# Nanobody edits against an archaeal HicB-like protein

The target was the HicB-like antitoxin of toxin-antitoxin system domain-containing protein from Nitrososphaera viennensis.

Target sequence: MALYNFTIKIEYEDGWYSVQCAELPGAVSQGKTLDEAMANIKEAIEGYIEAFPQEFQKVRSKVQVKNKVLEQKTVIEISSA

Starting nanobody, numbered sequentially along the chain: QVQLQESGGGLVQPGGSLRLSCAASGRISSSTLISWFRQAPGKEREFVAVALRTSGGGFYADSVQGRFTVSRDDAKNTVYLQMNSLKPEDTAVYYCAIRKGPLIISGDYYWGQGTQVTVSS

All structures and binding effects described here were computed, and none was measured.

## 1. L52G and F59V

In the binder's CDR2, Leu52 rested on target Ser18, and Phe59 covered target strand residues Glu11, Ser18, Val19, Gln20 and Val28. With both edits, predicted affinity decreased sharply. No reliable binding pose emerged, perhaps because the smaller side chains left too little surface against the strands.

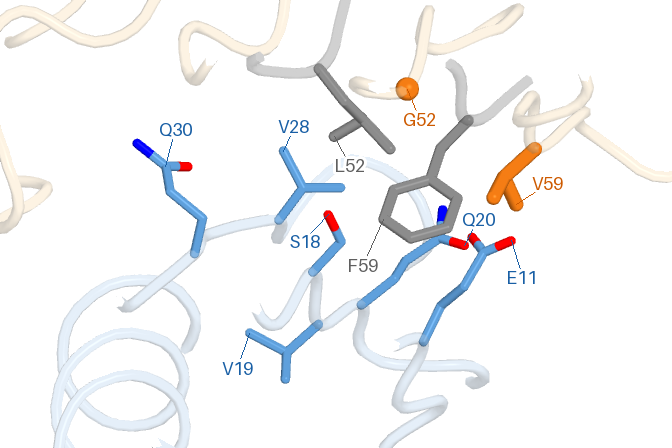
F59V and L52G near target Glu11, Ser18, Gln20 and Val28, with old side chains gray, new ones orange and target residues blue. Throughout, dashed lines are the polar contacts of just the one model drawn; the text goes by what most predictions agree on, which may be fewer bonds.

## 2. F59R and Y109D

Binder Phe59 lay across the target's strands, while CDR3 Tyr109 touched target Ala51 and Phe52. Computed binding went down. Arg59 formed a salt bridge with target Glu11 and still met Gln20, but Asp109 made no lasting contact. The charge pair apparently could not repay the loss of both aromatic rings.

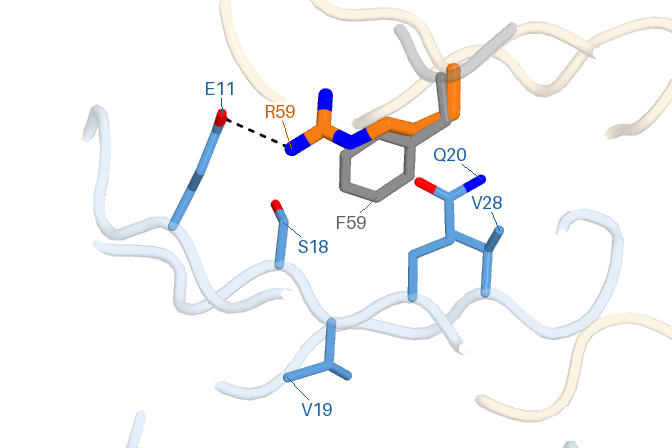
F59R beside target Glu11, Gln20 and Val28.

## 3. L52E and G107Q

Binder Leu52 contacted target Ser18, and the backbone of CDR3 Gly107 hydrogen-bonded to target Glu50. The edited design was much less likely to bind, by the model, and could not be placed with confidence. An added carboxylate near the target's acidic strands may have been unfavorable, although neither edit was isolated.

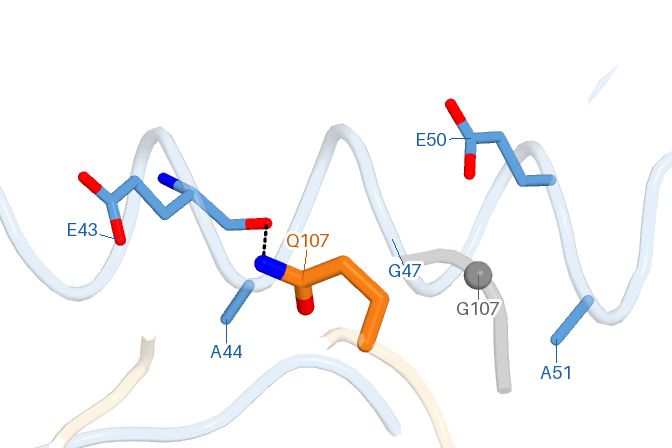
G107Q near target Glu43, Gly47 and Glu50.

## 4. F59Y

This edit added a hydroxyl to the binder ring that spanned target Glu11, Ser18, Val19, Gln20 and Val28. Predicted affinity increased, making this the best design so far. Tyr59 hydrogen-bonded to Glu11 and kept the other contacts except Val19. Tyrosine probably suited this mixed surface by offering a broad ring together with a donor for the carboxylate.

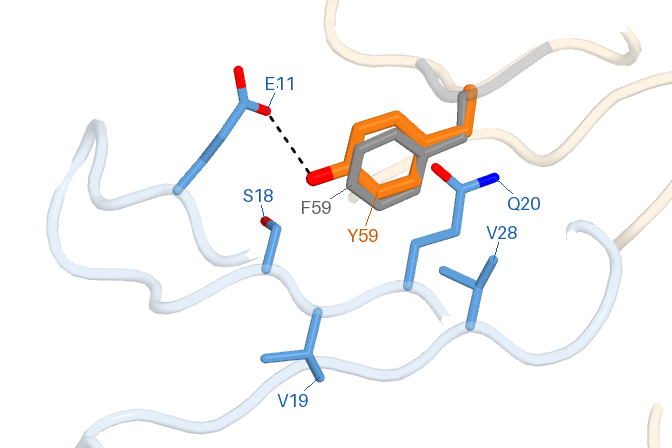
F59Y beside target Glu11, Ser18, Gln20 and Val28.

## 5. L33Y

Leu33, in the binder's CDR1, sat against target Val28, Ser29 and Gln30. The edit was predicted to diminish binding greatly. The model found no dependable pose, suggesting that a large, rigid ring did not fit where leucine met the strand.

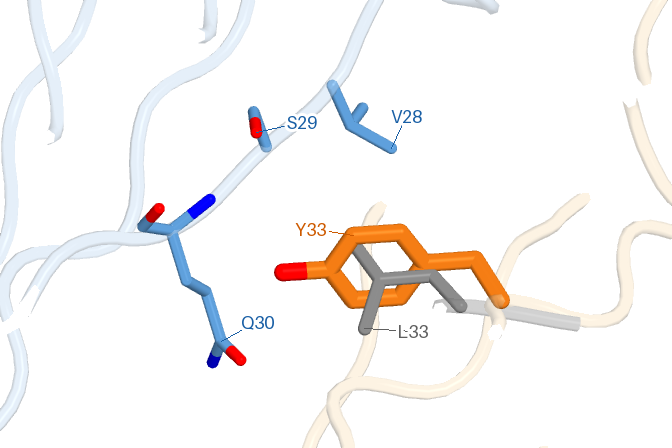
L33Y near target Val28, Ser29 and Gln30.

## 6. S55D

Binder Ser55, in CDR2, made a backbone hydrogen bond to target loop residue Asp14. Computed binding went down steeply. Asp55 lost that bond and only grazed target Glu13. Repulsion from Glu13 and Asp14 was the likely cause.

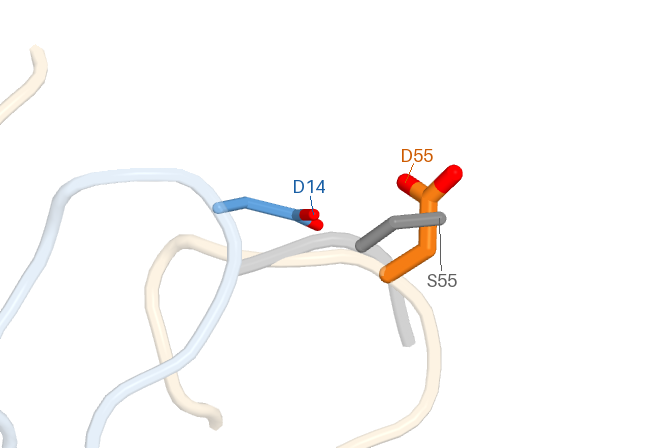
S55D beside target Asp14.

## 7. S35E and D108N

Neither CDR1 Ser35 nor CDR3 Asp108 of the binder had a persistent contact with the target. The pair was predicted to boost binding and was carried forward. Glu35 reached target Val28, and binder Tyr59 gained a hydrogen bond to the backbone of target Ser18. Asn108 made no stable contact, but removing a negative charge may have helped near the acidic helix. The edits' contributions could not be separated.

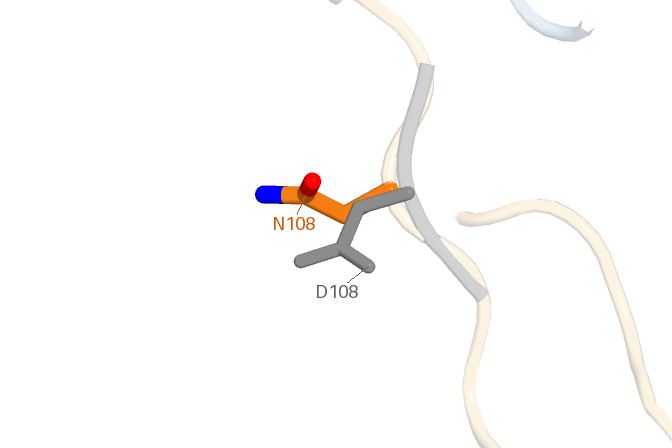
D108N, with no target residue close enough to be drawn.

## 8. V50G and R99K

Binder Val50, in CDR2, touched target Val28. CDR3 Arg99 hydrogen-bonded to the backbone of that same residue and leaned on target Ala44. Predicted affinity decreased markedly, and no trustworthy pose remained. Glycine removed a nonpolar side chain and lysine lacked arginine's branched donor group, so either could have loosened the hold on Val28.

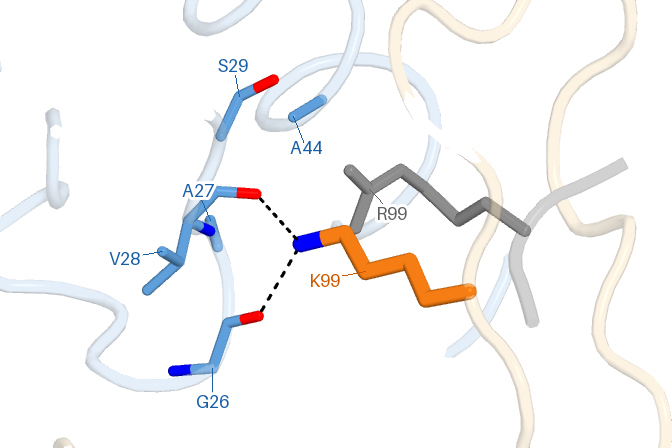
R99K near target Val28, Ser29 and Ala44.

## 9. S55T and P102V

Binder Ser55 bonded through its backbone to target Asp14, while CDR3 Pro102 only brushed target Glu43. Computed binding was essentially unchanged, and the edits were not kept. Thr55 retained the backbone bond and gained further hydrogen bonding to Asp14, while Val102 stayed peripheral. A small, neutral hydroxyl residue seemed acceptable beside the acidic loop.

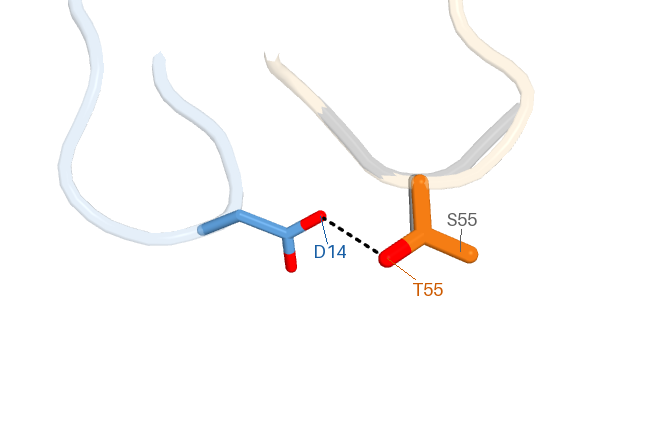
S55T beside target Asp14.

## 10. G101I and G107Q

In the binder's CDR3, Gly101 skimmed target Glu43, and Gly107 no longer held a regular contact. The new design was more likely to bind, by the model, and became the best design so far.

The Gln107 backbone hydrogen-bonded to target Glu50, while Ile101 remained marginal. Binder Leu103 gained target Glu46 and Gly47, and binder Ser31 gained target Asn40, although binder Tyr59 lost its packing against target Ser18. Replacing flexible glycines may have steadied the loop along the helix. Since G107Q also featured in step 3, that earlier loss probably reflected L52E or the different background.

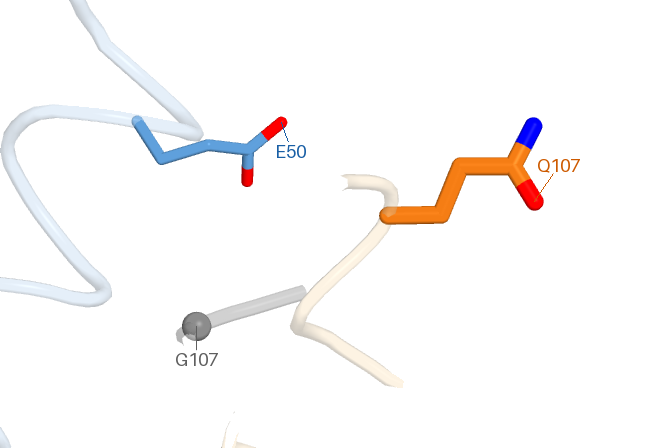
G107Q beside target Glu50, with the old binder laid onto the new pose.

## 11. L52N and R99F

Binder Leu52 now touched target Gln30, and binder Arg99 linked the target's Val28 backbone with Ala44. These edits were predicted to diminish binding severely. Asn52 hydrogen-bonded to target Glu11 and met Ser18, while Phe99 lay against target Glu43, Ala44 and Gly47. The ring could not bond to Val28, and binder Ser31 left target Ser29 and Asn40, suggesting a shifted, poorer fit.

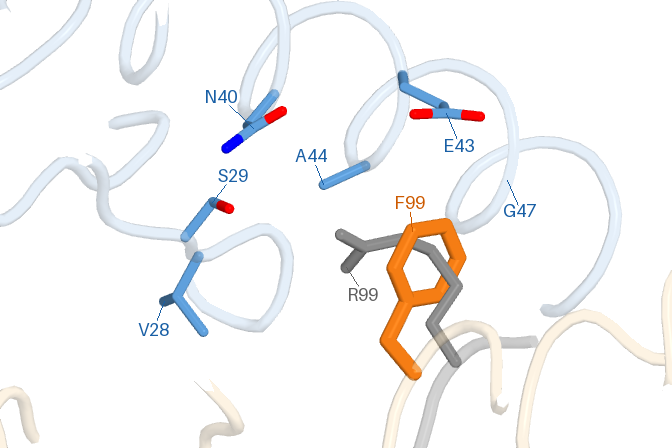
R99F near target Val28, Glu43, Ala44 and Gly47.

## 12. S31Y and L103F

Binder Ser31, in CDR1, made a backbone hydrogen bond to target Ser29 and touched Asn40. Binder Leu103 lined target Glu43, Glu46 and Gly47. Predicted affinity decreased relative to the best design so far.

Tyr31 instead met target Trp16, Gln30 and Gly31 and hydrogen-bonded to Glu36. Phe103 bonded through its backbone to target Glu43 and extended to Glu50, but binder Gln107 lost its bond there. The bulkier residues may have displaced more useful contacts than they created.

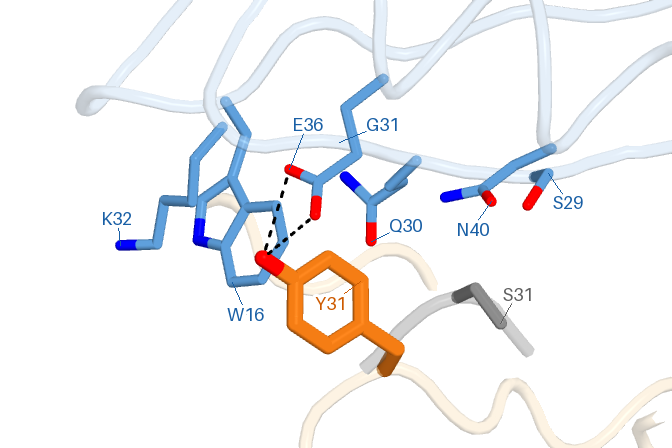
S31Y near target Trp16, Ser29, Glu36 and Asn40.

## 13. N108V and Y109T

Binder Asn108 now hydrogen-bonded to target Glu50, and binder Tyr109 nestled against target Tyr48 and Ala51. The result was far less likely to bind, by the model. Val108 made no lasting contact, and Thr109 hardly reached Ala51. Losing both a hydrogen-bond donor and a ring probably weakened the grip on the helix.

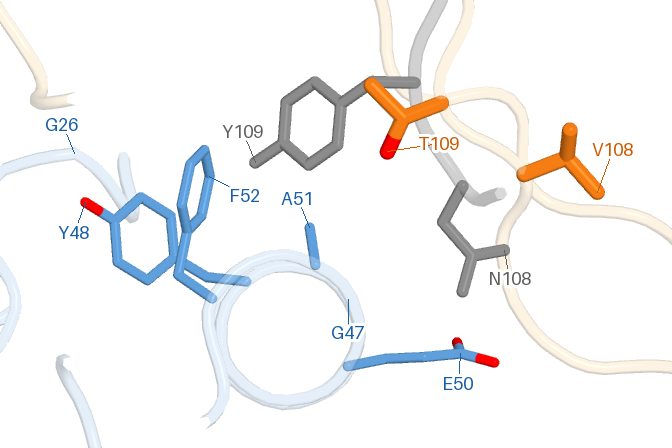
N108V and Y109T near target Tyr48, Glu50 and Ala51.

## 14. Y109F

This edit removed only the hydroxyl from the binder ring touching target Tyr48 and Ala51. Computed binding went down. Phe109 kept both neighbors and added target Phe52, while the contacts from binder Ser31 to target Asn40 and binder Gln107 to target Glu50 disappeared. The hydroxyl evidently mattered, but it had shown no bond to the target, and the contacts did not explain why.

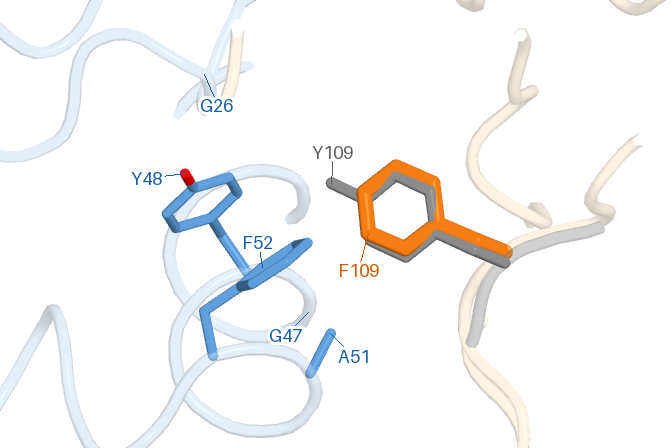
Y109F beside target Tyr48, Ala51 and Phe52.

## 15. S31D and Y59F

Binder Ser31 engaged target Ser29 and Asn40, while binder Tyr59 hydrogen-bonded to target Glu11 and covered Gln20 and Val28. The combination was predicted to diminish binding. Asp31 lost steady contact, and binder Leu33 slipped off target Ser29 and Gln30. Phe59 spread across the strands without bonding to Glu11. Reversing step 4 probably contributed, as may the added negative charge.

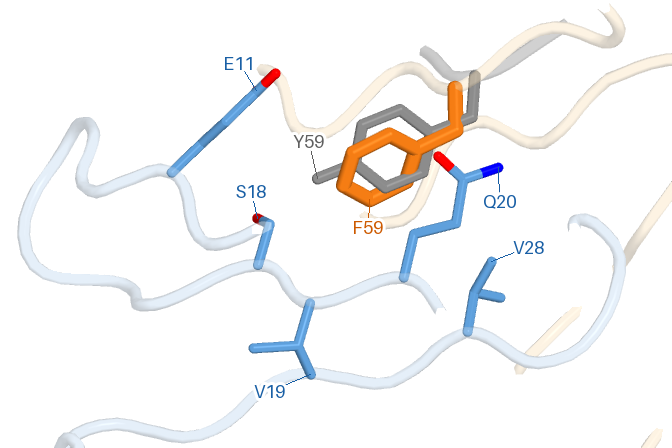
Y59F beside target Glu11, Gln20 and Val28.

## 16. R53K and R99K

Binder Arg53, in CDR2, lay against target Trp16 and Gln30 and made backbone hydrogen bonds to both. Binder Arg99 bridged target Val28 and Ala44. Predicted affinity decreased substantially. Lys53 lost the bond to Trp16, and Lys99 lost the bond to Val28. With charge conserved, arginine's reach and flat guanidinium group seemed to matter at one or both positions.

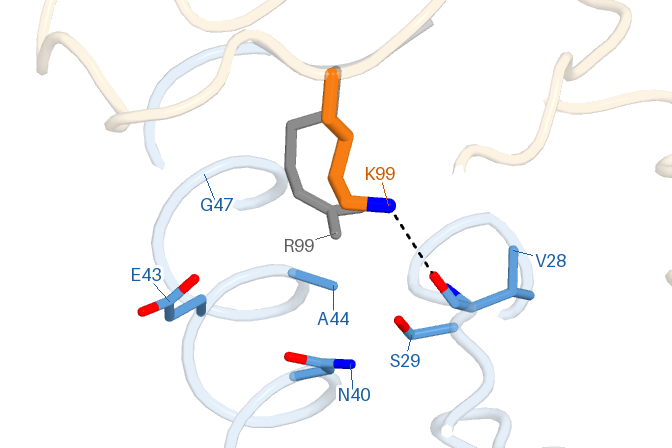
R99K near target Val28 and Ala44.

## 17. R53I and Y59K

Binder Arg53 held target Trp16 and Gln30, and binder Tyr59 met target Glu11, Gln20 and Val28. By the model, this variant was less likely to bind. Ile53 kept its packing but lost the Trp16 bond. Lys59 formed a salt bridge with Glu11 but gave up Val28. As in step 2, a charge pair appeared a poor substitute for the ring, though the accompanying edit may also have contributed.

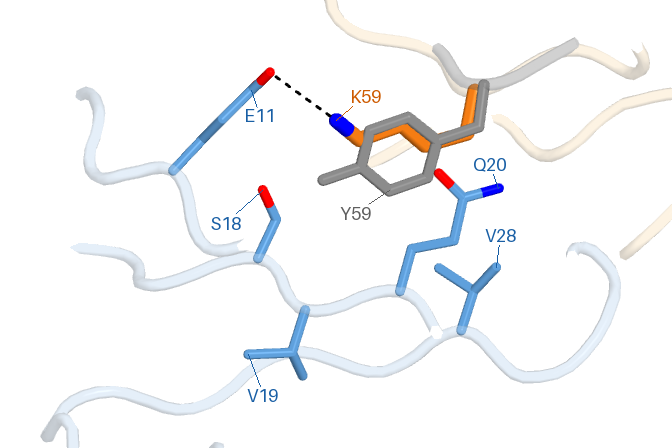
Y59K beside target Glu11, Gln20 and Val28.

## What the predictions favored

The best design overall came from step 10 and carried S35E, F59Y, G101I, G107Q and D108N. Its predicted affinity was far higher than at the start, and its interface was modelled with confidence.

Final sequence: QVQLQESGGGLVQPGGSLRLSCAASGRISSSTLIEWFRQAPGKEREFVAVALRTSGGGYYADSVQGRFTVSRDDAKNTVYLQMNSLKPEDTAVYYCAIRKIPLIISQNYYWGQGTQVTVSS

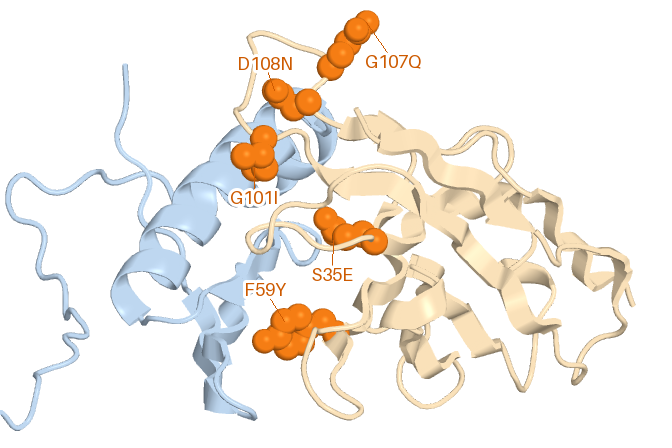
The final complex, with the target pale blue, the binder pale orange and side chains that differ from the start as orange spheres.

On the target's strands, the predictions favored a ring with a hydrogen-bond donor at binder position 59, facing target Glu11. They also favored aliphatic binder residues at 33, 50 and 52 around target Val28 to Gln30, a small serine at 31, and arginines at 53 and 99. Binder Glu35 added contact with target Val28.

Along the helix, they favored binder Leu103, neutral amides at 107 and 108 near target Glu50, and tyrosine at 109 against target Tyr48 and Ala51. The binder's unedited framework residues Phe37, Phe47 and Trp111 covered target Tyr48, Phe52, Pro25 and Gly26.

The clearest changes to avoid, each tested alone, were a negative charge at binder position 55, a bulky tyrosine at 33 and loss of the hydroxyl at 109. Paired edits also argued against shrinking the nonpolar contacts, replacing Arg99 or trading the ring at 59 for a salt bridge.